Mutating a nanobody against the YcgL domain protein BN874_830011

The surface this nanobody covers is a patch of strands bearing aliphatic and tyrosine side chains, bordered by loops rich in charged and polar residues. It belongs to BN874_830011, a YcgL domain-containing protein from Gammaproteobacteria.

The target sequence, which may be one domain of the protein, is: MQCAIYKSRRKQDTYLYLATKDDFSHIPDPLLKLIGEPVHVMDLDLSPERKLAREDVAEVLRNLRERGWHLQMPRQDDPLAIRH

The starting binder, a VHH of 125 residues, is: EVQLVESGGGLVQPGGSLRLSCAASGFTIGKYLTYWVRQAPGKGLEWVSEIYSNGGYKKYPQSVRGRFTISRDNAKNTLYLQMNSLRPEDTAVYYCAKADGDVGIIILDDPSNVRGQGTLVTVSS

Every structure here is modelled, and every effect on binding is predicted from those models, not measured. Numbering runs sequentially along each chain and follows no antibody scheme. Each variant is made from the best design so far, called the template, and compared with it.

1. G104P puts proline in the binder's CDR3, replacing a glycine whose backbone hydrogen-bonds to target Y15 and Q72. Is this variant a predicted gain or a loss for binding? Seemingly a loss. It takes up no reliable position on the target, so its contacts cannot be read. Proline adds bulk and restricts the backbone, and either could disturb a loop lying so close to the target.

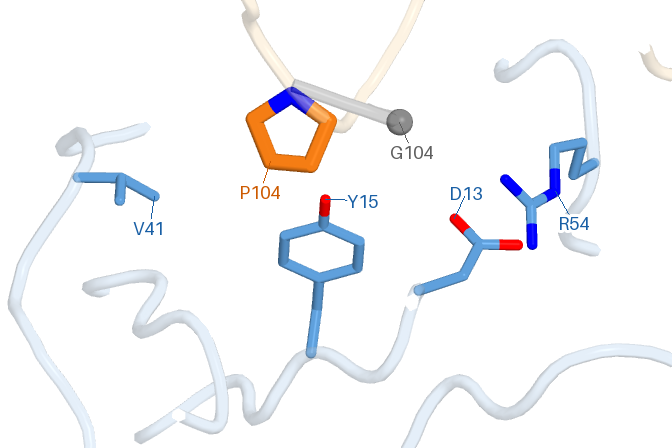
G104P is shown with the old residue in gray, the new one in orange, and target D13, Y15, V41 and R54 in blue. Here and below, any dashes link polar atoms that lie close in one sampled model; the text follows the consensus of the predictions, so the two can differ.

2. G104V gives the same glycine, with its bonds to target Y15 and Q72, a branched hydrophobic side chain. Does it make for a weaker predicted binder? Yes, weaker, and the modelled complex is uncertain. Valine keeps the backbone NH that proline lacks, which suggests that crowding or backbone shape is the trouble.

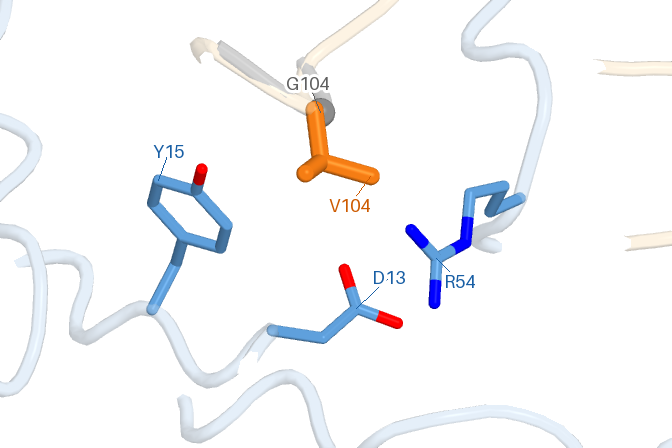
G104V is shown beside target D13, Y15 and R54.

3. I105T alters a CDR3 isoleucine that nestles among target I5, Y15, Y17 and M42. Gain, loss or no change? A predicted loss, with no dependable binding arrangement. Threonine is smaller and carries a hydroxyl, so it probably fills this largely hydrophobic patch poorly and pays a price for leaving water.

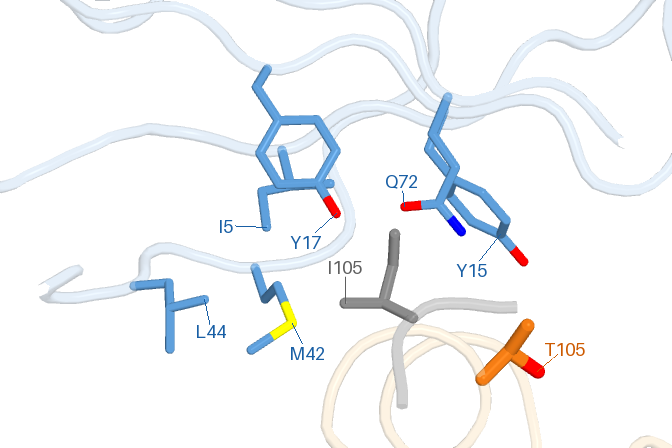
I105T is shown among target I5, Y15, Y17, M42, L44 and Q72.

4. D109G removes a CDR3 aspartate that lies against target R50 and K51, forming a salt bridge with R50 and a hydrogen bond to the K51 backbone. Keep or toss? Toss; computed binding worsens. The variant cannot be placed with confidence. Glycine has no side chain to hold this target loop, and it may also loosen CDR3.

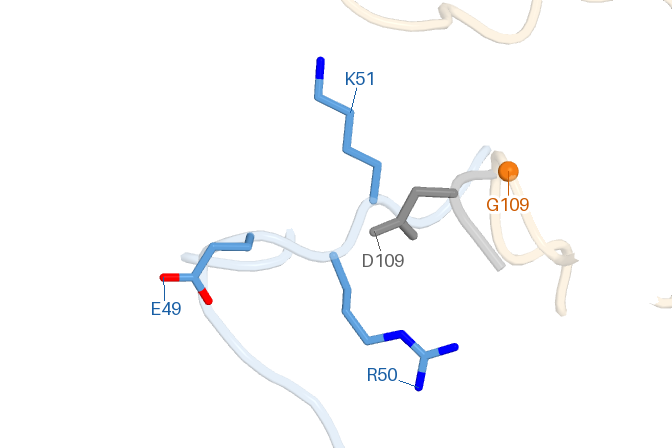
D109G is shown with target E49, R50 and K51.

5. G104A adds just a methyl group to the glycine that bonds to target Y15 and Q72. How does this variant fare against the template? It is predicted to fare worse, and no trustworthy complex emerges. Since even alanine is disfavoured, the position seems either to lack room or to need a backbone conformation that only glycine adopts easily.

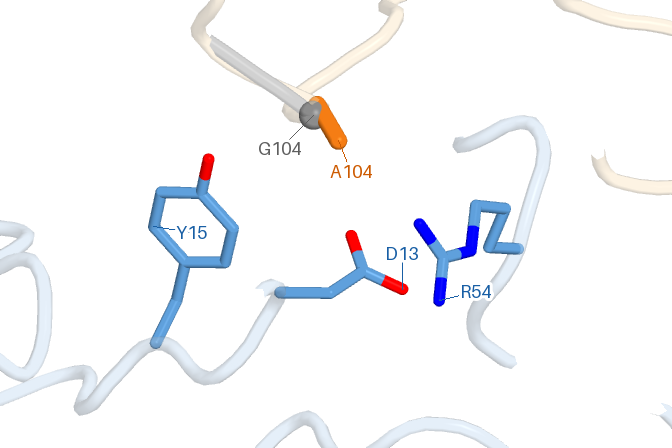
G104A is shown near target D13, Y15 and R54.

6. I107D places a carboxylate where a CDR3 isoleucine rests on target L44. How is the computed favourability of binding affected? It goes down, and the binder's placement becomes unclear. A likely reason is that aspartate gives up a hydrophobic contact and brings a charge next to a leucine, which cannot compensate it.

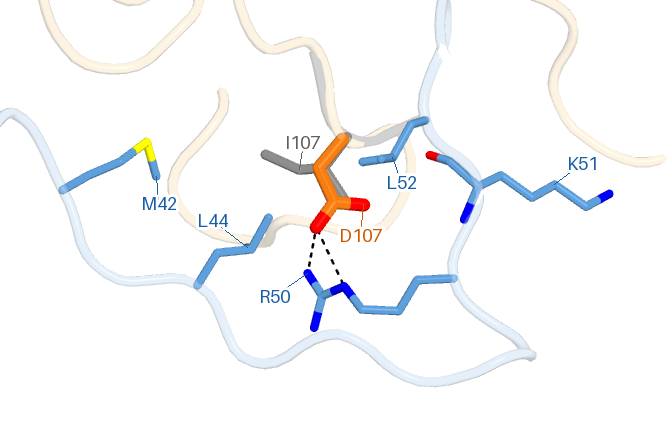
I107D is shown with target M42, L44, R50, K51 and L52.

7. Y57I replaces a CDR2 tyrosine that leans on target Q12 and hydrogen-bonds to it. Would you expect a gain or a loss? Seemingly neither; the prediction is a wash, and the template stays. Isoleucine only grazes Q12, so the tyrosine's contact appears to contribute little.

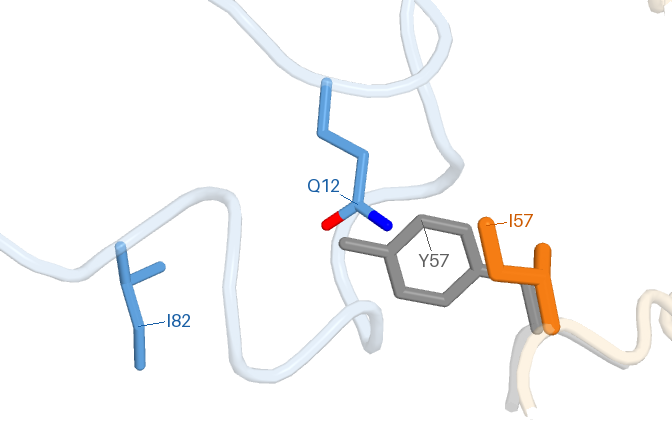
Y57I is shown with target Q12 and I82.

8. Y57E trades that tyrosine, the partner of target Q12, for a flexible acidic side chain. Does this weaken the binder? No, predicted binding is about unchanged, and the starting design remains the template. Glutamate makes its own hydrogen bond to Q12, but that bond seems to matter little, as isoleucine manages without it.

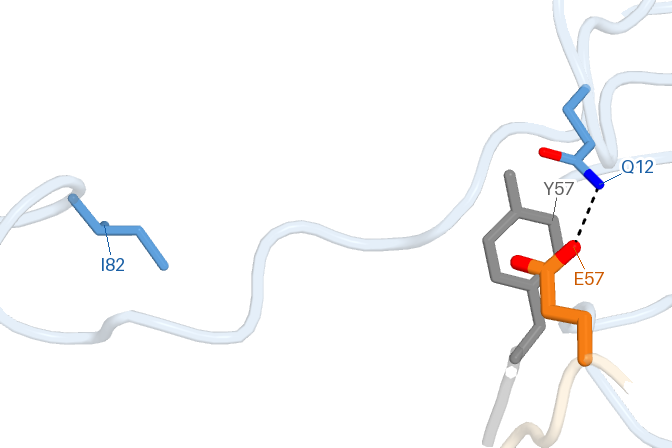
Y57E is shown with target Q12 and I82.

9. K59Y puts an aromatic ring in place of a CDR2 lysine that hydrogen-bonds to the backbone of target R75. Gain, loss or no change? A large predicted gain, and this variant becomes the template. Binder Y59 lies against target D13 and P74, while binder Y52 exchanges its hydrogen bond to target R54 for one to target Y15. A broad, rigid ring probably fits this surface better than a mobile lysine, and the change at Y52 may also help.

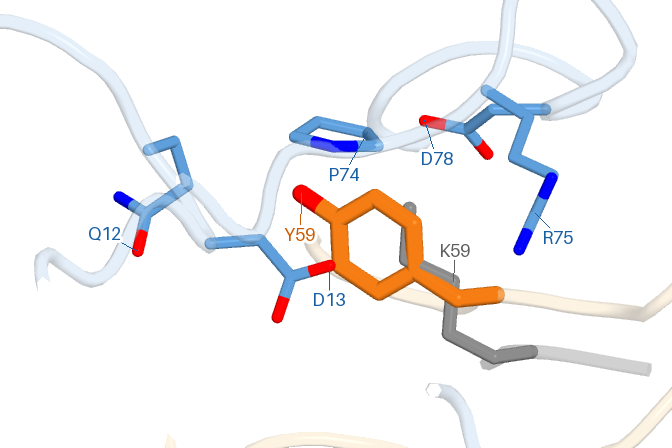
K59Y is shown among target Q12, D13, P74, R75 and D78.

10. I107M swaps the isoleucine touching target L44 for a longer, unbranched side chain. Keep or toss? Toss; modelled binding worsens. Methionine reaches target L46, R50 and L52 as well as L44, but binder D109 loses its packing and hydrogen bond with target K51. The wider reach may come at the cost of unseating the neighbouring stretch of CDR3, so shape seems to count here along with hydrophobicity.

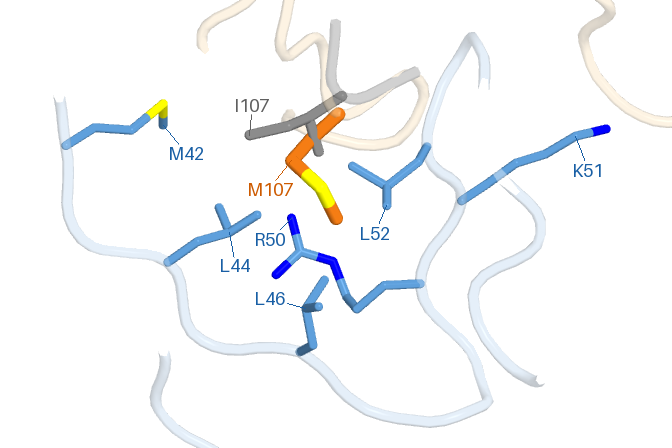
I107M is shown among target M42, L44, L46, R50, K51 and L52.

11. D109N neutralises the aspartate that pairs with target R50, bonds to the backbone of target K51 and rests against both residues. How does it fare beside the template? It is predicted to fare better, and joins K59Y in the new template. Asparagine keeps the packing and hydrogen-bonds to the backbones of target E49 and K51. Binder D110 takes over the salt bridge with R50, though binder L108 loses touch with target L52. The likely advantage is that an amide can donate hydrogen bonds as well as accept them, while its neighbour supplies the charge.

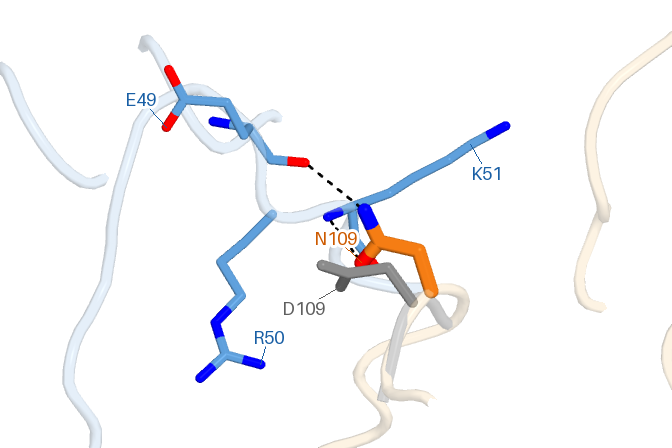
D109N is shown with target E49, R50 and K51.

12. G104P is now made alongside K59Y and D109N, where the glycine still bonds to target Y15 and Q72. What happens to the predicted favourability of binding? It goes down. Proline keeps the backbone bond to Q72 and presses on target Y15 and R54, but the bond to Y15 is gone. Binder I106 no longer packs against target A53, although binder E50 gains packing with R54, and binder I107 and L108 with target L52. The ring seems to shift the loop in a way these new contacts do not repay.

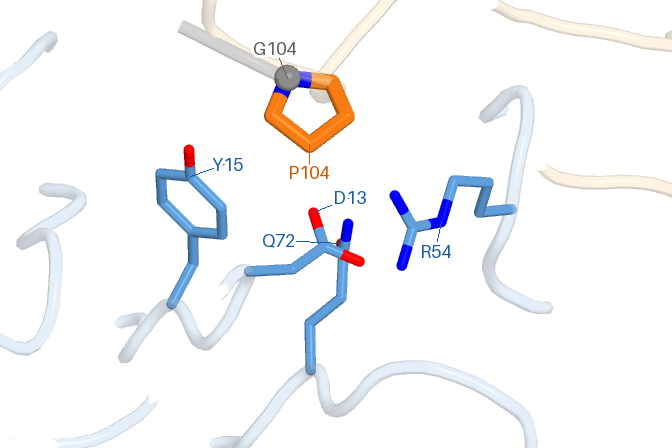
G104P is shown with target D13, Y15, R54 and Q72.

13. D102I puts a hydrophobic side chain in place of a CDR3 aspartate that only brushes target K7 and Y15. Is that a gain or a loss in the prediction? Seemingly a large loss. Isoleucine makes only glancing contact with Y15, and binder Y59 comes away from target P74. These small changes do not explain so large a drop. The aspartate may support the loop's shape or simply suit a position near water.

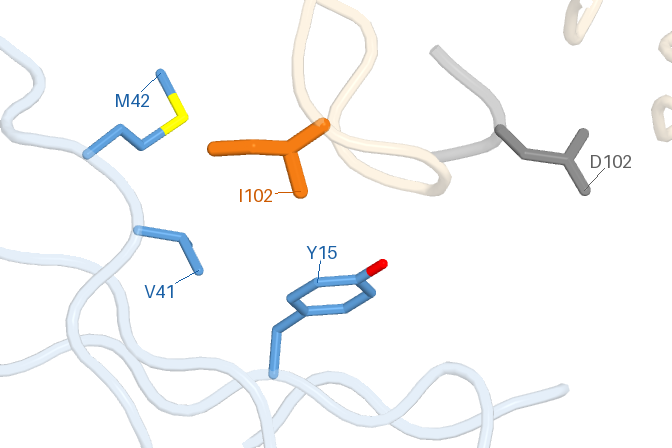
D102I is shown near target Y15, V41 and M42, with the old binder laid onto the new pose.

14. L108E changes a CDR3 leucine that sits against target K51 and A53 and pairs backbone to backbone with K51. Does it weaken predicted binding? Yes, greatly, and no convincing bound arrangement is found. Although glutamate could in principle pair with the target's lysine, leucine's nonpolar packing probably matters more, perhaps by steadying the backbone pairing.

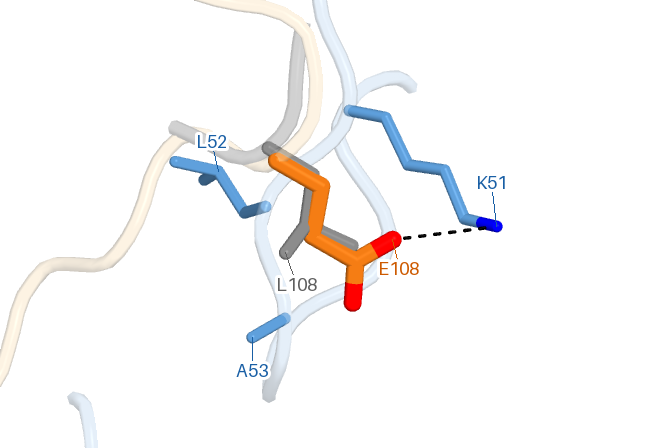
L108E is shown with target K51, L52 and A53.

15. N109Y brings a bulky ring to the position where asparagine bonds to the backbones of target E49 and K51 and lies along R50 and K51. Gain, loss or no change? A large predicted loss. Tyrosine holds no lasting contact with the target, and binder framework residue L45 loses its backbone hydrogen bond to K51. Taken with the glycine result, this suggests a site made for a short polar side chain.

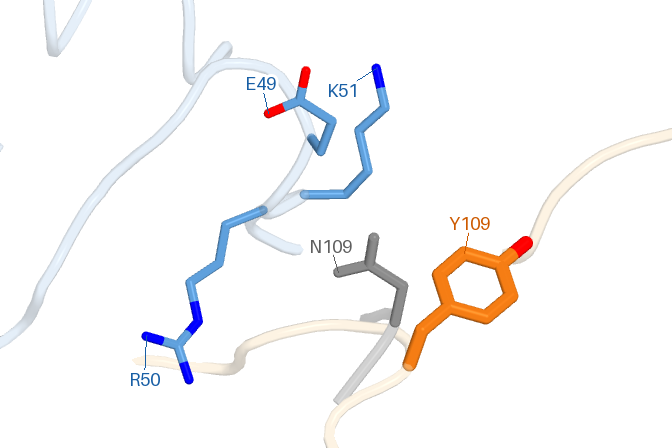
N109Y is shown with target E49, R50 and K51.

16. E50Y replaces a CDR2 glutamate that forms a salt bridge with target R54 and sits near the like charge of target D13. Keep or toss? Keep; predicted binding improves, and the mutation enters the template. Tyrosine hydrogen-bonds to D13 and R54 and packs against them, while binder I107 gains contact with target L52. Relief of the repulsion, together with a closer fit, plausibly outweighs the lost salt bridge.

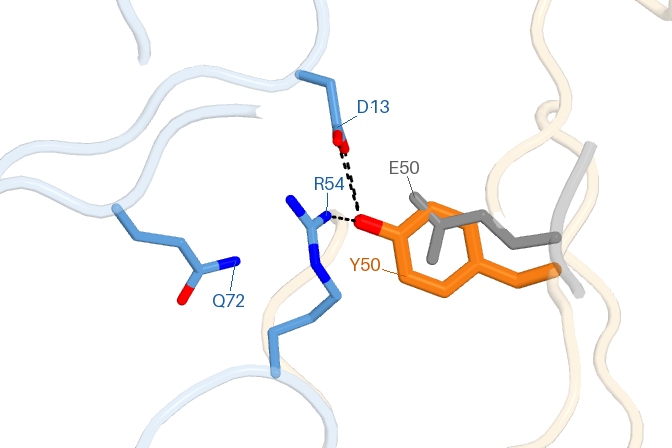
E50Y is shown with target D13, R54 and Q72.

17. Y57T shortens a tyrosine that, in this template, simply rests on target Q12. How does the variant compare? It is predicted to fare about equally, so the tyrosine stays. Threonine hardly reaches Q12, which supports the view that this position is peripheral.

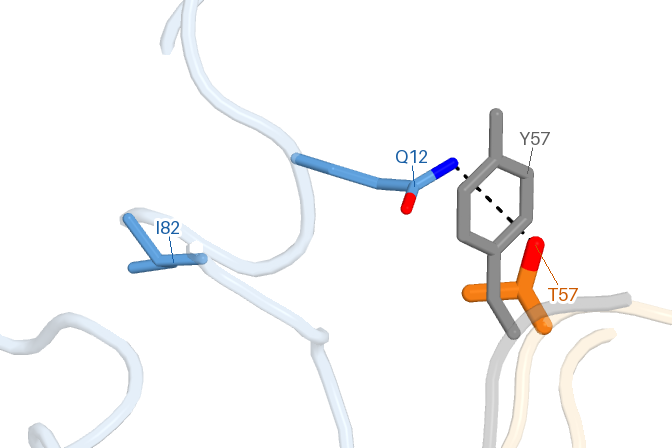
Y57T is shown with target Q12 and I82.

18. G104T gives a branched polar side chain to the glycine whose backbone bonds to target Y15 and Q72. How is the computed favourability of binding affected? It goes down sharply. Threonine retains those bonds and adds hydrogen bonds to target D13 and R54, yet binder I106 loses its packing against target A53, as it does with proline. A side chain here probably crowds or strains the loop by more than new hydrogen bonds can offset.

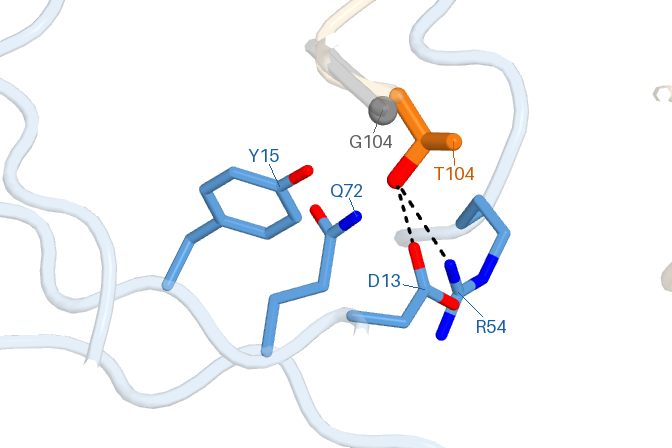
G104T is shown with target D13, Y15, R54 and Q72.

The best design overall is variant 16, which carries E50Y, K59Y and D109N and is predicted to bind far better than the start.

Its sequence is: EVQLVESGGGLVQPGGSLRLSCAASGFTIGKYLTYWVRQAPGKGLEWVSYIYSNGGYKYYPQSVRGRFTISRDNAKNTLYLQMNSLRPEDTAVYYCAKADGDVGIIILNDPSNVRGQGTLVTVSS

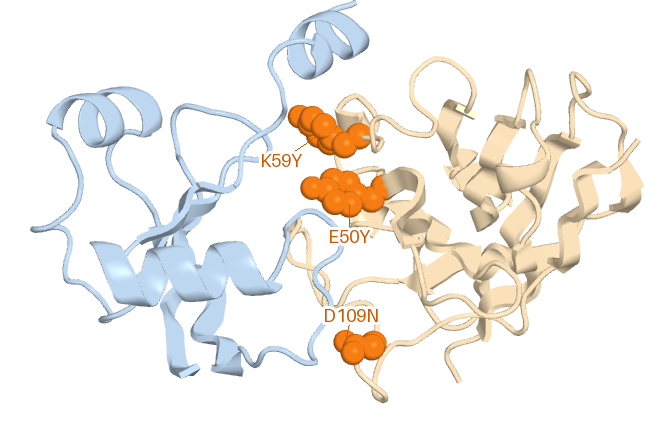
The whole final complex is shown with the target in pale blue, the binder in pale orange, and the side chains changed by E50Y, K59Y and D109N as orange spheres.

What, then, does this target want from a binder? The predictions favour a closely fitted CDR3, with glycine at binder position 104 bonding through its backbone to target Y15 and Q72. Hydrophobic side chains surround it. Binder V103 and I105 cover the strands around target Y15, and binder I107 meets target L44 and L52. Binder I106 and L108 pair their backbones with target A53 and K51. V103 and I106 are untested, so their roles rest on modelled contacts alone. At binder position 109, a small amide suits the backbone of target E49 and K51, with binder D110 meeting the charge of target R50.

In CDR2, the predictions favour tyrosines at binder positions 50 and 59. Together with binder Y52, they offer rings and hydroxyls to the surface formed by target D13, Y15, R54 and P74. Binder position 57 accepts tyrosine, isoleucine, glutamate or threonine about equally.

On the binder, the predictions argue against every side chain tried at 104, a smaller polar residue at 105, acids at 107 or 108, methionine at 107, and glycine or tyrosine at 109. They also favour aspartate over isoleucine at 102, little as it touches the target. Extra contacts alone are a poor guide, since several variants add them and still lose predicted binding as neighbouring CDR3 contacts slip.